User: The target is a TfoX/Sxy family protein from Mycobacteriales.

Target sequence: MGYTAEQLRVLVAACEQFRDSQAPPGYRDGLALCLIDSLQSTGVTYSSVENVVARYRSYRREQCGDPNRDGVPELLATFDELDGPHGWAQKIGNNNRTSTRSGVLKSQAIQDAARVLHEAGIETAADLREAAQDEAHLAD

Starting nanobody, numbered sequentially: QVQLVESGGGLVRTGGSLRLSCAASGSTSLILAFKWYRQAPGLQREWIATIFGGKINKYASSVEGRFTGSRENEETVYLYLNNLEPEDTAVYYCEVITLGSGENYWGQGTQVTVSS

Here is the predicted structure of the unmutated complex.
């Protein structure tokens, strides 16, 4: 339901890894891509993450959208369209889970993280950058 | 639900190195970050590192450049302690921040002792 300030700070920091000039194309303005990449990339080869990102881009382009500018609303809509995290995992994601025995699909984690960002008022890449700048300017 | 085990501590000489591990089990939620702390006798627990699993990890100034973290998989991180000094002697603790619950989880710690 809710989230803690620490959970939000950590989630924003995870998504912020792509704000540098070395970010892949489309990640500067595509918060959805940043969120997908960040949550899919733990403990896996980079090629498997690239495949998930590529499938997300293909799916959104088939709908005449621009995945390089997708934010939280667009990402969440893809979950509704694909009948939740299981459908999303089959069409876009993969079978990777958040832990070995008791985890859920990473697609579920992506949906949950998007909901946390939505509740925090972070909808776009610009919103994420503002949130991250506030954290960077705070004293110890 | 979530159980944390820190390991890899031990006795080393000044200038030595160690690899600490934090293994989390039983989480249903995504672990967003692993945080490392240490506590020397008579002192307060000190934050030393936050490991996200991506390219960006954060370190306290007291250990930056000497300590490096890496995330092995969903449930395990390593903290590499290099160029150890007697001041690094402490019990090292891991904490996880999960996406799901608001609760934070702690392990029992692993002792690091650096001799002159």

All structures and binding effects here come from computation rather than measurement.

The first trial is S27D/S101P. Binder S27, in CDR1, makes backbone hydrogen bonds to target S99 and S102, and binder S101, in CDR3, to target Q7. Which way, if any, does binding move?

Model: Predicted binding stays put. Neither new residue keeps a steady contact, which suggests those bonds are dispensable here.

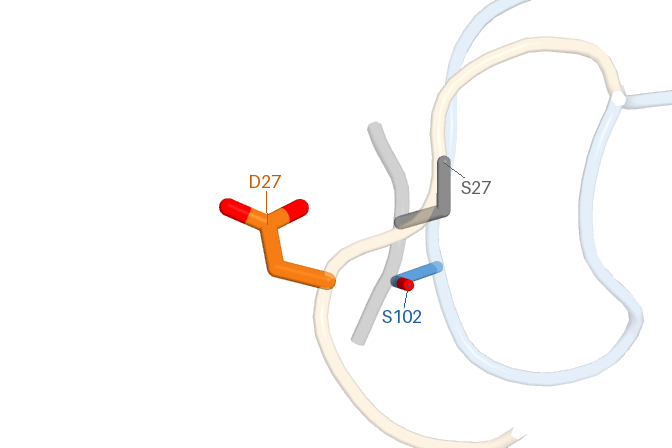
S27D near target S102, with the old side chain gray, the new one orange and the target blue. Dashes in these pictures mark polar contacts in a single prediction; only those that persist from model to model count as bonds in the text.

User: Is G54I/S101E an improvement? Binder G54, in CDR2, grazes target Q17, and S101 bonds to target Q7.

Model: No, it is predicted to be on par. I54 only brushes target S41 and V44, while E101 keeps the backbone bond.

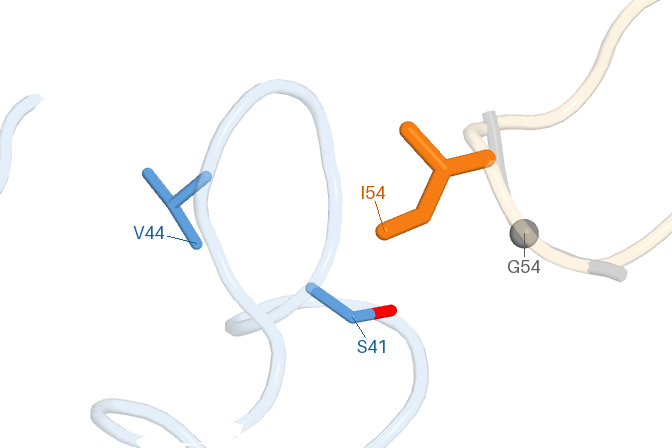
G54I near target S41 and V44, with the old binder overlaid on the new pose.

User: Binder L30 rests against target L39, T98 and A109, and binder I56 against target Q17. L30I/I56L: keep, cut or indifferent?

Model: Cut; modelled binding worsens. Both keep their partners, but binder E75 loses a hydrogen bond to target T100, and binder L99 leaves target A109. Altered branching may shift the fit.

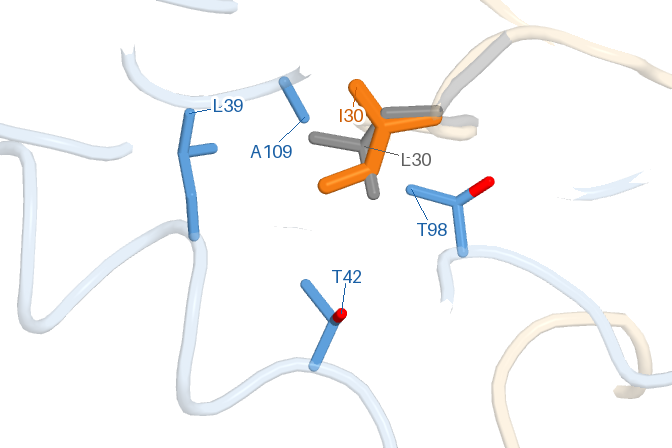
L30I among target L39, T42, T98 and A109.

User: Where does L30N/S101G take binding? It replaces the same leucine and the serine bonded to target Q7.

Model: Sharply downward in the prediction, with no reliable bound arrangement. A polar asparagine probably suits the leucine's largely nonpolar patch poorly, though neither edit is tested alone.

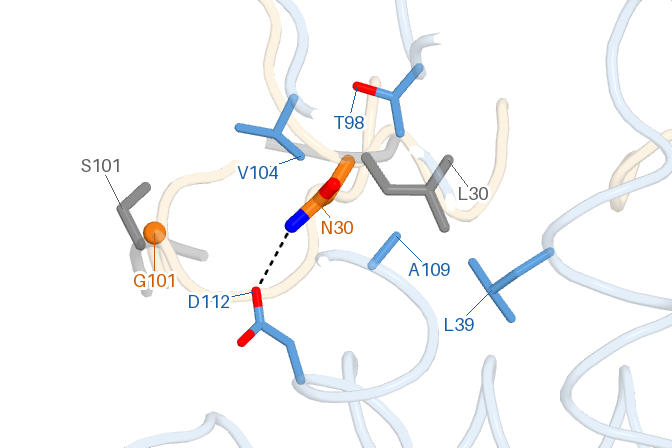
L30N/S101G with target L39, T98, A109 and D112.

User: Does T28I/A33G improve on the best design so far? Binder T28 bonds through its backbone to target T98 and touches target S102; binder A33 skims target V10.

Model: No, it is a large predicted step backward. The binder cannot be placed with confidence, so no contacts explain why.

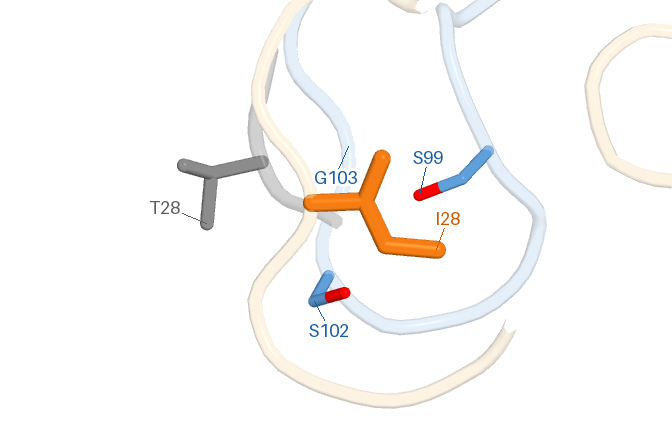
T28I overlaid on the earlier pose, near target S99, S102 and G103.

User: Give me a call on S29E/K55F. Binder S29 lightly touches target T98, and K55 has a backbone bond to target Q17.

Model: Cut; binding is expected to weaken. E29 stays marginal, while F55 trades the bond for contact with target F18, perhaps a poor exchange.

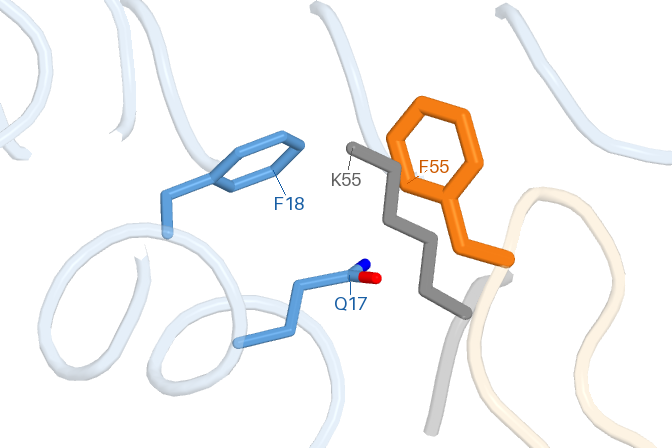
K55F beside target Q17 and F18.

User: In what direction does L30F/G54E move binding? Binder L30 sits in the target's L39 patch, and G54 grazes target Q17.

Model: Downward, as computed. F30 additionally reaches target T42, E54 finds no steady partner, and binder E75 loses its bonds to target T100. Binder K35 also nears the like-charged target R9. The bulky ring may displace the binder.

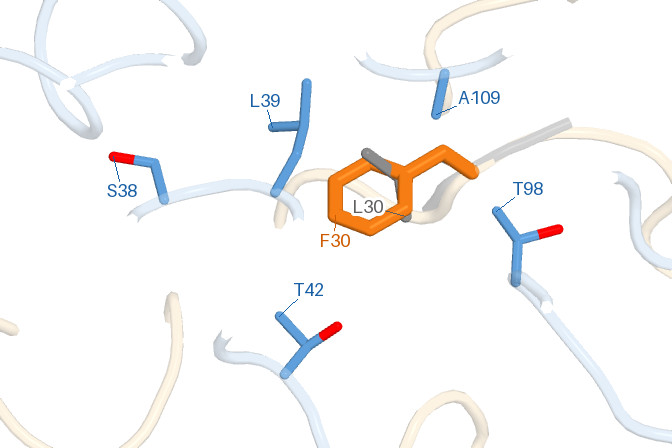
L30F among target L39, T42, T98 and A109.

User: Is G54H/I97L any better? Binder G54 has only that slight contact, while I97 lies against target E6, Q7 and V10.

Model: No, predicted binding is about level. L97 keeps those partners, and H54 hydrogen-bonds to target S41 and meets target Y46. The contacts don't explain why these additions bring no gain.

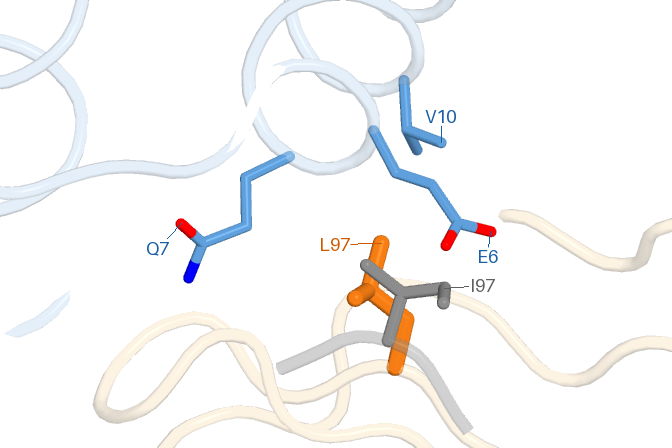
I97L against target E6, Q7 and V10.

User: Keep or cut L30H/L32Y, or is it a toss-up? Binder L30 contacts target L39, T98 and A109; L32 contacts target V10.

Model: Cut; computed binding falls steeply, and no dependable pose emerges. Larger, more polar rings may fit badly where the leucines meet nonpolar surface.

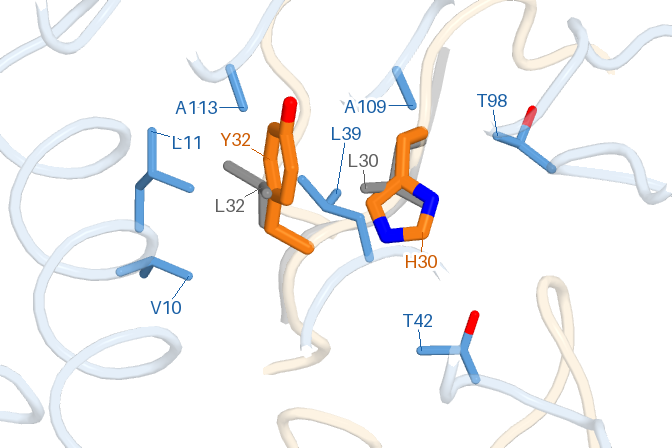
L30H/L32Y with target V10, L11, L39 and A109.

User: Which way does T28F/L30S push binding? Binder T28 contacts target T98 and S102, beside the patch that L30 occupies.

Model: Downward, by prediction. F28 leans on target S99, which loses its bond to binder S27. S30 retains only target T98, probably being too small and polar to replace leucine.

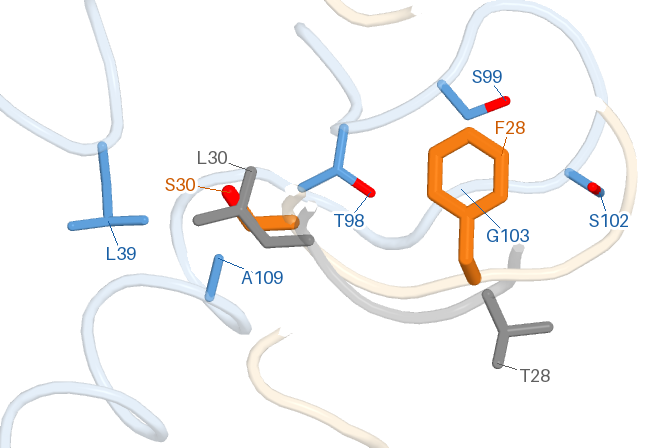
T28F/L30S with target L39, T98, S99 and A109.

User: Does S27F/L99F beat the best design so far? Binder S27 bonds to target S99 and S102. Binder L99 has a backbone bond to target Q7 and nestles against target A109, D112 and A113.

Model: No, it is predicted to be far worse, with no trustworthy placement. Phenylalanine at 99 may crowd the target helix, although S27F could contribute.

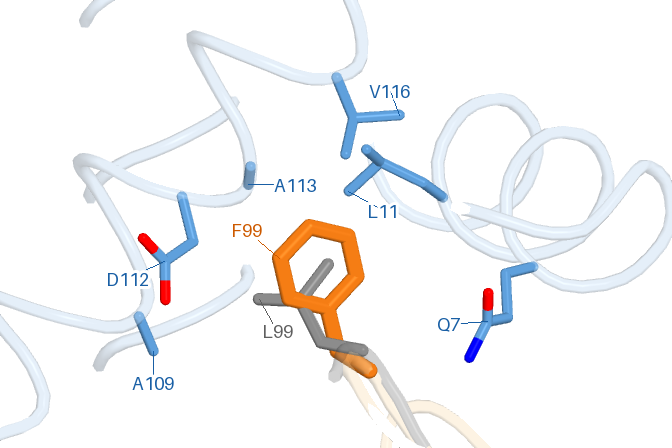
L99F near target Q7, A109, D112 and A113.

User: How does S27L/L32G shift binding? Binder S27 has those same bonds, and L32 covers target V10.

Model: Far downward in the model, leaving the pose uncertain. Glycine removes the side chain covering V10, a plausible cause that this pair cannot isolate.

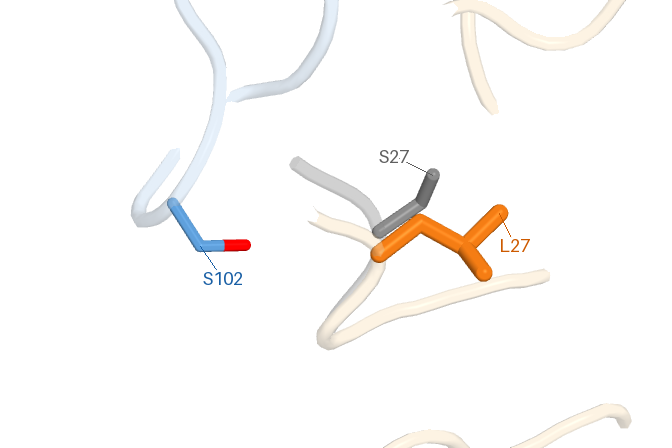
S27L overlaid on the earlier pose, near target S102.

User: What is your call on I56K/T98Y? Binder I56 touches target Q17, and binder T98 makes a backbone bond to target Q7.

Model: Keep; predicted binding improves, making this the best design so far. K56 gains a backbone bond to target Q17 and a salt bridge with target D20, while Y98 retains its bond. The charge pairing may help, but neighbouring contacts also rearrange, and neither edit earns sole credit.

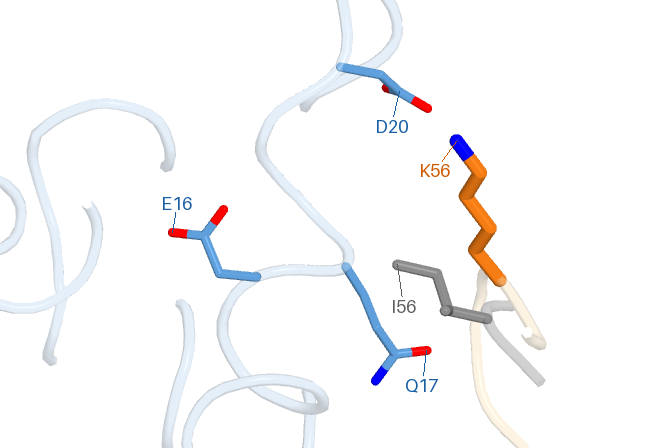
I56K near target E16, Q17 and D20.

User: From that design, where does K55R/L99K send binding? Binder K55 now contacts target Q17, F18 and Y46, and binder L99 contacts target A109, D112 and A113.

Model: Steeply downward, as modelled, with no convincing bound pose. A charge at 99 may be unwelcome against the alanines despite the nearby aspartate, or arginine may not fit at 55.

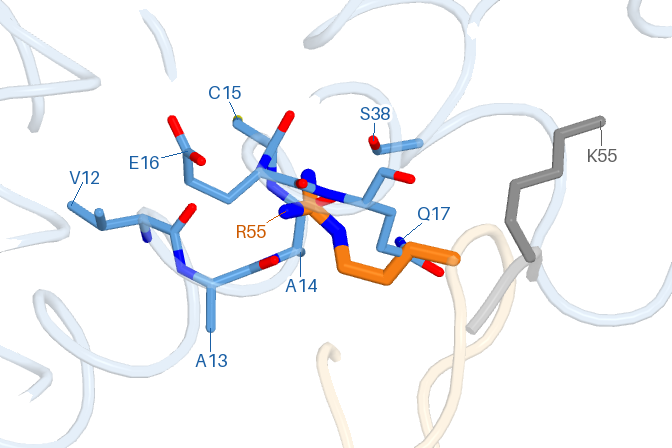
K55R overlaid on the earlier pose, near target A13, A14 and Q17.

User: Is T28V/S101G an improvement? Binder T28 contacts target T98 and S102, and S101 now shares a backbone-to-backbone hydrogen bond with target G2.

Model: Yes, a predicted improvement, and both edits carry forward. Both positions keep their contacts, leaving the gain unexplained. Valine preserves threonine's shape without its hydroxyl, and glycine may let CDR3 settle more easily.

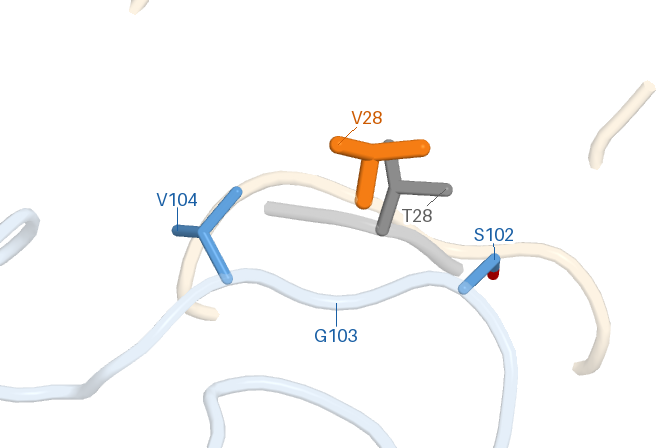
T28V beside target S102, G103 and V104.

User: K56S/G101V: keep, cut or indifferent? In the best design so far, binder K56 only grazes target Q17 and D20, and G101 bonds to the backbone of target G2.

Model: Cut; expected binding worsens. S56 makes a backbone bond to Q17, but V101 loses the G2 bond and binder L99 leaves target D112. A disturbed CDR3, the lost positive charge or both could be responsible.

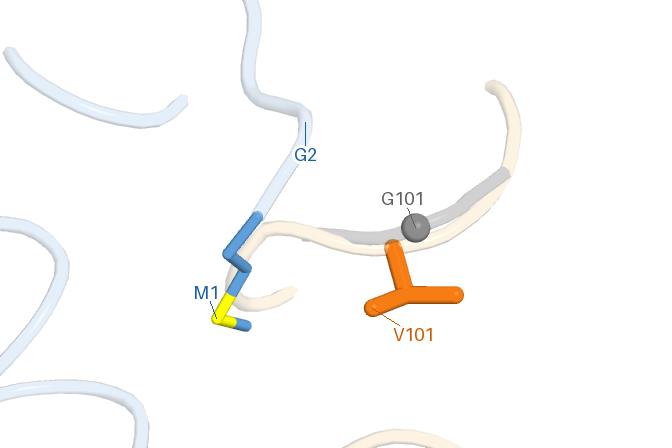
G101V near target M1 and G2.

User: Which design is best overall?

Model: The one carrying T28V/I56K/T98Y/S101G. It is predicted to bind far better than the start, with a confidently modelled interface.

Final sequence: QVQLVESGGGLVRTGGSLRLSCAASGSVSLILAFKWYRQAPGLQREWIATIFGGKKNKYASSVEGRFTGSRENEETVYLYLNNLEPEDTAVYYCEVIYLGGGENYWGQGTQVTVSS

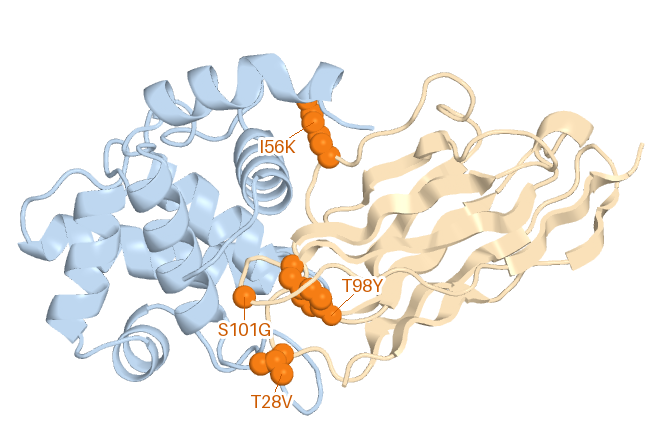
The final complex, with the target pale blue, the binder pale orange and the changed side chains as orange spheres.

User: What does this target want from a binder?

Model: The predictions favor aliphatic side chains at the core: binder L30 against target L39, T98 and A109, binder L32 and I97 around target V10, and binder L99 against target L11, A109 and A113. Leucine also appears acceptable at 97.

Polar contacts surround that core. Binder K55 bonds to target Q17 and Y46, and binder E75 to target T100, while binder K35 and E74 form salt bridges with target E6 and K106, respectively. Of these, only K55 is tested by an edit.

The predictions also favor binder K56 together with Y98, and V28 together with G101, although the salt bridge to target D20 does not persist in the final design. They argue against replacing L30, L32, K55 or L99, even L30 with isoleucine. Every trial doing so lowers predicted binding, but because the edits come in pairs, each position's share remains an inference.